The target is an acyl carrier protein from Pseudonocardiaceae.

Target sequence: MNAVVVERAGEIKELVCRVLEIEPEKVSDTDLFTDDLGADSMKLIELLANLEIEFDVEIDEDEIERLVNLRGVYDVLSAALDA

Starting binder: NPNRPLSEAEREALVERQAREHGEDPRLKGYFRYYFFEAHPNGSARLYEKAARAIARFFREGLLQ

The predicted pose of the binder on its target:
Amino acid sequence: MNAVVVERAGEIKELVCRVLEIEPEKVSDTDLFTDDLGADSMKLIELLANLEIEFDVEIDEDEIERLVNLRGVYDVLSAALDA
Amino acid sequence: NPNRPLSEAEREALVERQAREHGEDPRLKGYFRYYFFEAHPNGSARLYEKAARAIARFFREGLLQ
Repeated sequence: MNAVVVERAGEIKELVCRVLEIEPEKVSDTDLFTDDLGADSMKLIELLANLEIEFDVEIDEDEIERLVNLRGVYDVLSAALDA
Repeated sequence: NPNRPLSEAEREALVERQAREHGEDPRLKGYFRYYFFEAHPNGSARLYEKAARAIARFFREGLLQ
């Protein structure tokens, strides 16, 4: 796991919850954004854009299928930072 | 500069271009317009073209409302 993701994990969670409009206190790392937490699927596209901007990385749009929970977000972002 | 934010006129033109490229469905065009003007109104051409590909994919897969 890239050190930036480890150090900023709480900040990443706050960003995700803000974009997806979900309550952070109700979110585990493995709860599914759409099926478990009711997030709008269009917001996943917005999330990808926000992650690229905040962390100055490029994320292939095919990675969006991995943005299904916080663990997926951390993994995708870590891989992009390591690239 | 492909990373500069687009003007309102440029975003409108890009909505039309992306709609033609992805099959000219009025509902899909509405999703592009929503994204370019409401969800992320400060995007660049590069950002919007990536978003349009993802939106079009989700639309074809029945994942958009």

Every structure and every effect on binding described here is computed, not measured.

What happens if Y35F takes the hydroxyl off a ring in the binder's second helix? The change is expected to help, and this mutant becomes the running best. Tyr35 rests against the target's Ile45 and Glu46, while Phe35 also reaches Met42 and Ala49. A plain ring probably suits this largely nonpolar patch because it has no hydroxyl needing water or a hydrogen-bond partner.

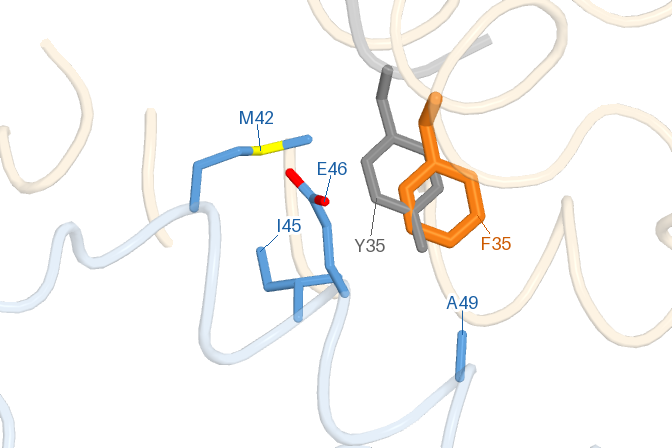
Y35F, with the old side chain in gray, the new one in orange, and target Met42, Ile45, Glu46 and Ala49 in blue. In every panel, a dashed line is a polar contact in that particular model; the text counts only contacts that most of the models share.

How about K50H in the third helix, together with Q65L at the binder's tail? This mutant is predicted to bind far worse and is set aside. Lys50 forms a salt bridge with target Glu52 and a hydrogen bond to the backbone of Ile59. The shorter, mostly neutral histidine hydrogen-bonds to Glu52 but keeps neither original link. Binder position 65 hardly meets the target either way, so K50H is the likelier cause.

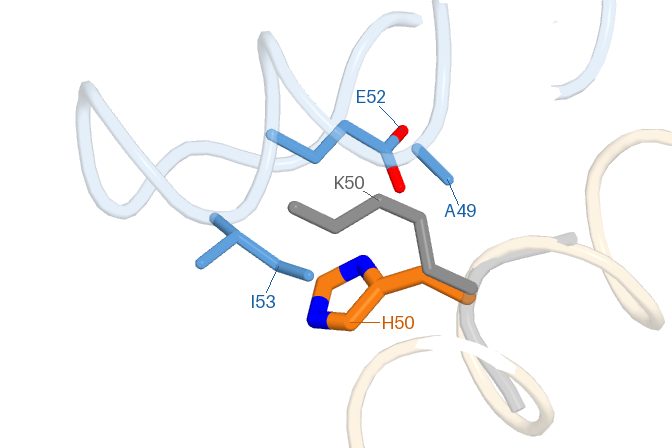
K50H, with the old binder laid onto the new pose, beside target Ala49, Glu52 and Ile53.

What does a larger side chain do in the middle of the third helix, with A54L? Predicted binding improves, and Leu54 joins the running best. Alanine touches only the target's Ile45, whereas leucine extends to Glu61 and Ile64 as well, apparently filling space that a methyl group leaves open.

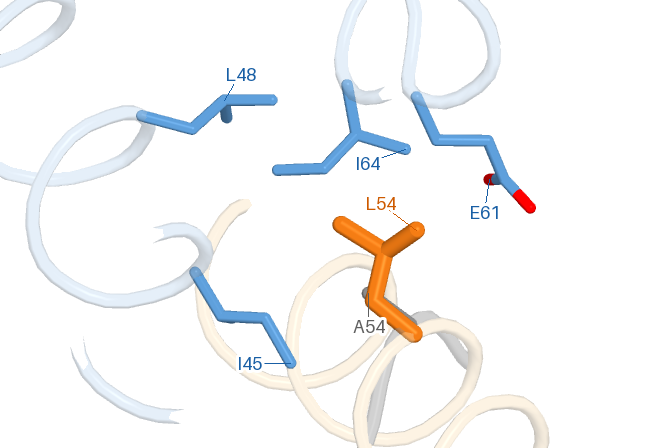
A54L among target Ile45, Leu48, Glu61 and Ile64.

And the opposite swap earlier in that helix, L47A? It is expected to make little difference, so Leu47 stays. The leucine lies against target Ala49 and Ile53, and alanine has no lasting contact at all. Some packing, it seems, can be given up cheaply.

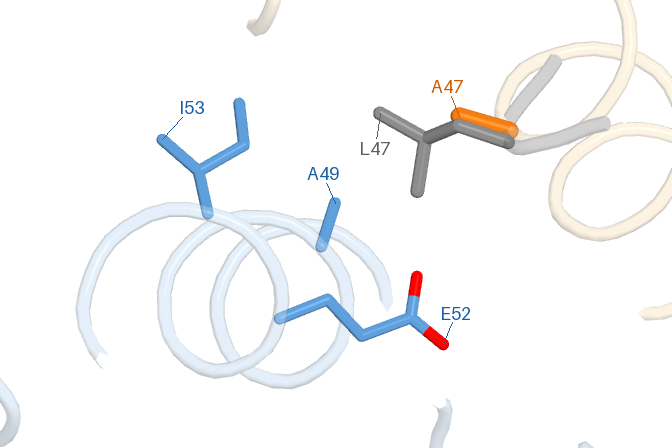
L47A near target Ala49, Glu52 and Ile53.

What if F58I trades a ring near the end of the third helix for a branched chain? That is expected to hurt, and Phe58 is retained. Both side chains touch target Ser41 and Ile45, but the binder's neighboring Arg57 loses its salt bridge to target Glu65. The broad ring may cover this surface better or help position its neighbor.

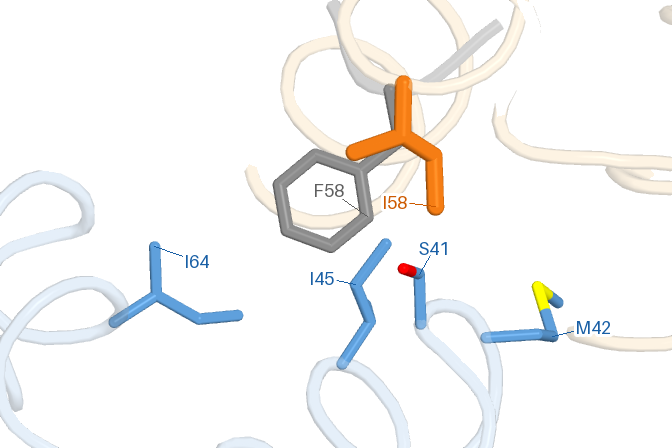
F58I with target Ser41, Met42, Ile45 and Ile64.

How does the binder take L64Y, in its final loop? The mutant is predicted to bind much worse and is dropped. Tyrosine sits against target Met42 as leucine does, but the binder's Tyr34 and Phe35 lose that methionine while Tyr31 and Phe58 pick it up. The bulkier residue may disturb the packing around Met42.

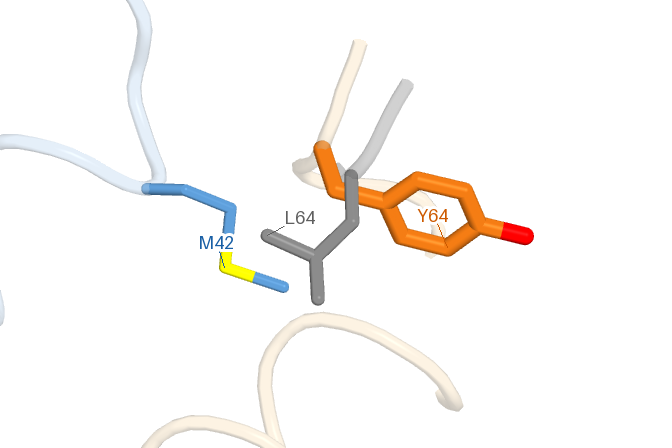
L64Y beside target Met42.

What comes of reversing a charge in the first helix, with R20E? Predicted binding is about the same, and the running best stands. Neither side chain settles against the target, so the charge is presumably too distant to matter.

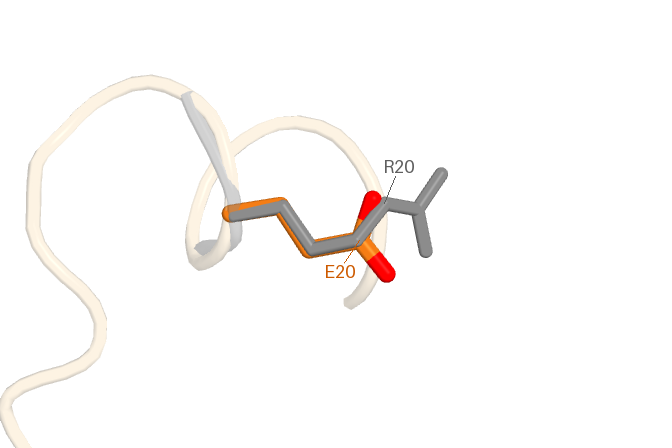
R20E, with no target residue close enough to be drawn.

Suppose the third helix receives L54P: what then? The change is expected to hurt badly, so leucine remains. Proline still touches target Ile45 and Glu61 but falls short of Ile64. Alanine misses that residue too, so a further cost probably lies in the backbone: proline lacks the amide hydrogen a helix needs and tends to bend it.

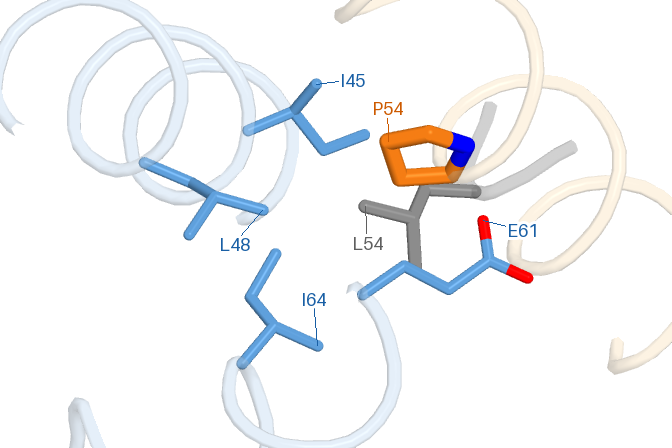
L54P facing target Ile45, Leu48, Glu61 and Ile64.

Where does pairing F35L with L54A leave the binder? It is predicted to bind far worse, and neither change is kept. Leu35 holds on to target Met42 but gives up Ile45, Glu46 and Ala49, while Ala54 retreats to Ile45 alone. Alanine has already fared worse than leucine at position 54, and the size of this drop suggests that losing the ring adds its own cost.

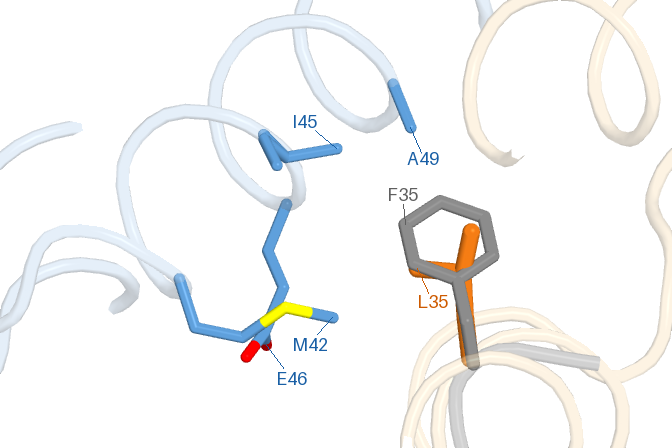
F35L with target Met42, Ile45, Glu46 and Ala49.

What about R46T and L47D, side by side at the start of the third helix? Together they are expected to hurt, leaving the running best as it is. Thr46 cannot replace the arginine's salt bridge to target Glu58, and Asp47 exchanges packing against target Ala49 and Ile53 for a negative charge near Glu52. Since alanine is tolerated at position 47, repulsion or the missing bridge is a likelier reason than lost packing, though this mutant cannot separate them.

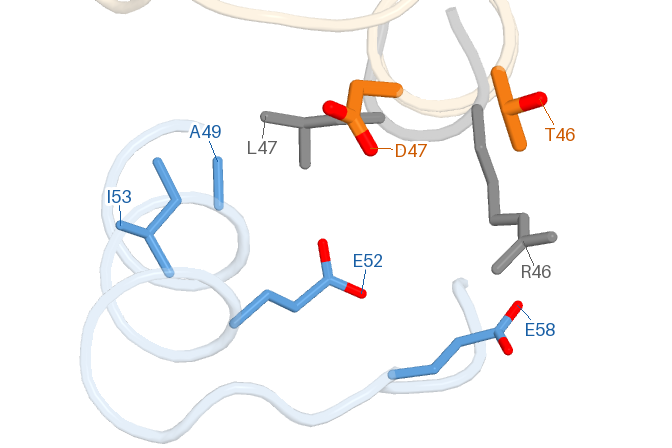
L47D and R46T near target Ala49, Glu52, Ile53 and Glu58.

How do R57F and F58Y fare at the other end of that helix? The pair is predicted to bind much worse and is discarded. Phe57 finds no stable partner where arginine pairs with target Glu65, and Tyr58 keeps target Ser41 but loses Ile45. A charge pair and a nonpolar contact vanish together, and either could matter.

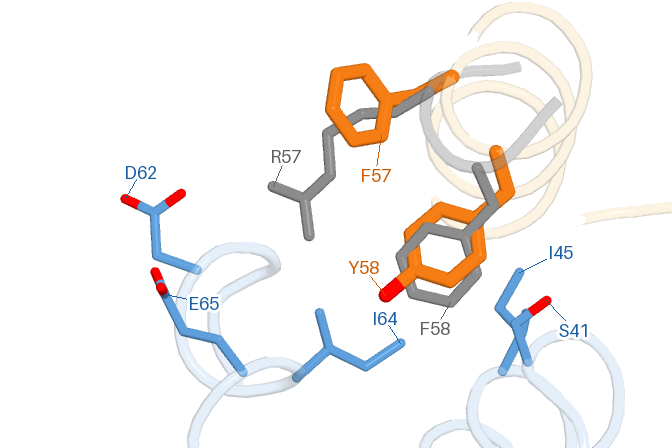
F58Y and R57F with target Ser41, Ile45, Asp62, Ile64 and Glu65.

What does L63E do in the final loop? It is expected neither to help nor to hurt, and Leu63 stays. Both residues only graze target Ser41, so the new charge can probably remain in water.

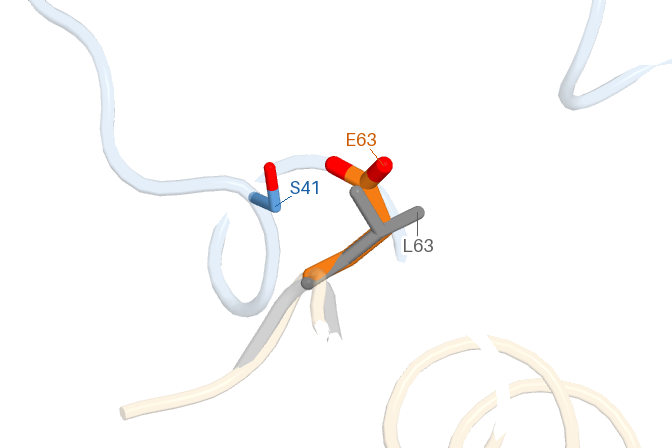
L63E beside target Ser41.

What happens when L54K and R57K put lysines in the third helix? This mutant is predicted to bind far worse and is not carried forward. Lys54 gains a salt bridge to target Glu52 and touches Leu48 but leaves Ile64, while Lys57 rests on target Glu61 instead of pairing with Glu65. The binder also shifts, and its Phe35 comes off target Ile45. The new bridge apparently cannot repay what is lost, though neither change alone can be blamed.

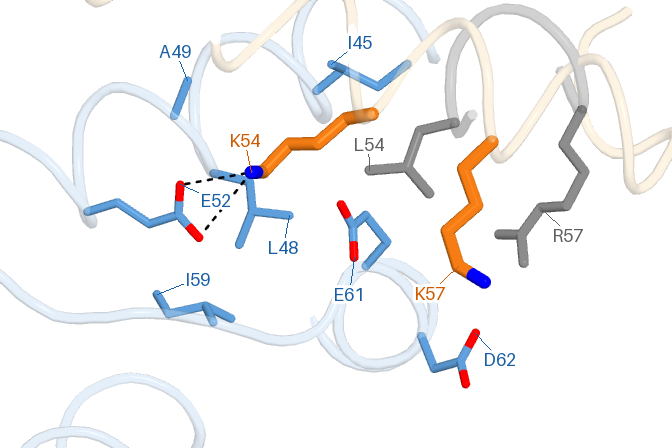
L54K and R57K among target Ile45, Leu48, Ala49, Glu52, Ile59, Glu61 and Asp62.

And Y31H in the second helix, with H40V in the loop after it? The combination is expected to help, and both changes enter the running best. His31 settles against target Met42, which Tyr31 only brushes. Val40 keeps the contact with target Ala49 but gives up His40's hydrogen bond to Asn50. A closer fit at Met42 or a nonpolar neighbor for Ala49 might be responsible, but the contacts do not settle it.

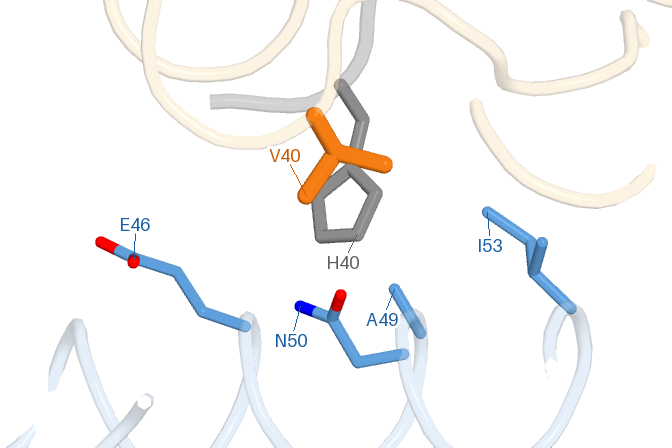
H40V near target Glu46, Ala49, Asn50 and Ile53.

What if K50I and L54R move a positive charge one turn along the third helix? They are expected to hurt greatly, so Lys50 and Leu54 remain. Ile50 loses the lysine's hold on target Glu52, Ile59 and Glu61. Arg54 drops Glu61 as well and lies against target Ile45 and Ile64, which cannot balance its charge. Each position plausibly ends up with chemistry that suits the other.

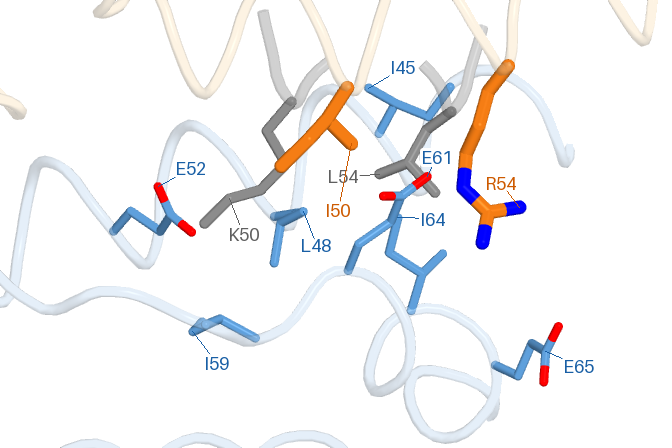
L54R and K50I with target Ile45, Leu48, Glu52, Ile59, Glu61, Ile64 and Glu65.

What is the effect of E49R, also in the third helix? Predicted binding hardly moves, and the change is not adopted. Neither residue makes a lasting contact, so extra positive charge seems to offer little without a partner, even against an acidic target.

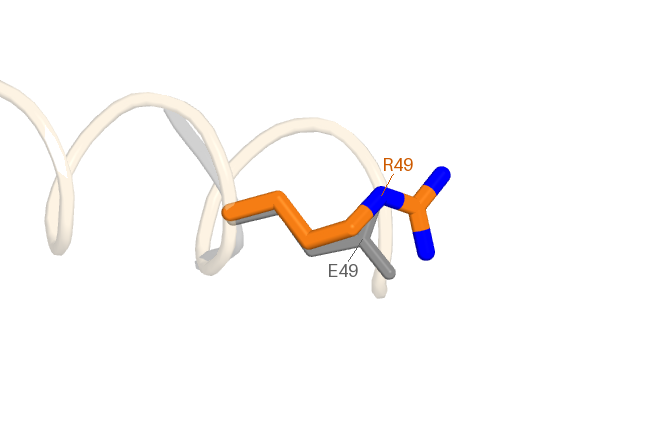
E49R, with no target residue near enough to be shown.

The best design overall carries Y31H, Y35F, H40V and A54L. It is predicted to bind far better than the start, and its interface is modelled with confidence.

Final binder: NPNRPLSEAEREALVERQAREHGEDPRLKGHFRYFFFEAVPNGSARLYEKAARLIARFFREGLLQ

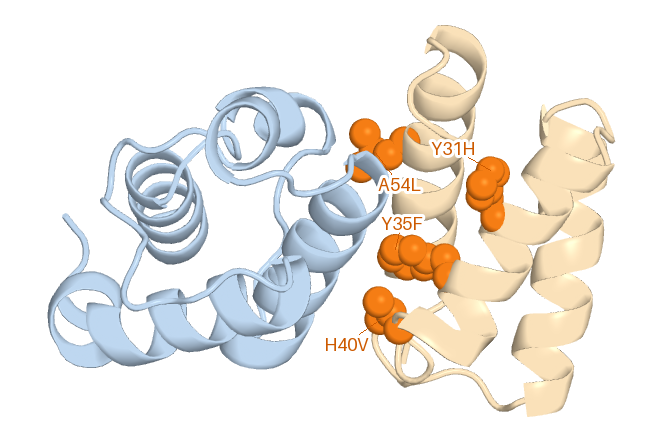
The whole final complex, with the target in pale blue, the binder in pale orange, and side chains that differ from the start as orange spheres.

So what does this target want from a binder? The predictions favor close nonpolar packing over its Met42, Ile45, Ala49 and Ile64. On the binder, that means phenylalanine at 35 and 58 and leucine at 54 and 64, with the unvaried Tyr34 and Ile55 alongside. His31 and Val40 are favored as a pair. Around this core, the predictions favor long, positive side chains that reach the target's acids: Lys50 to Glu52, Arg57 to Glu65 and Arg46 to Glu58, though each is tested only alongside another change.

They disfavor proline at binder position 54, isoleucine at 58 and tyrosine at 64, as well as mutants that put a charge at 54, remove those salt bridges or bring an acid near target Glu52. Binder positions 20, 49 and 63, which have little or no contact with the target, accept the charges tried with no clear predicted gain or loss.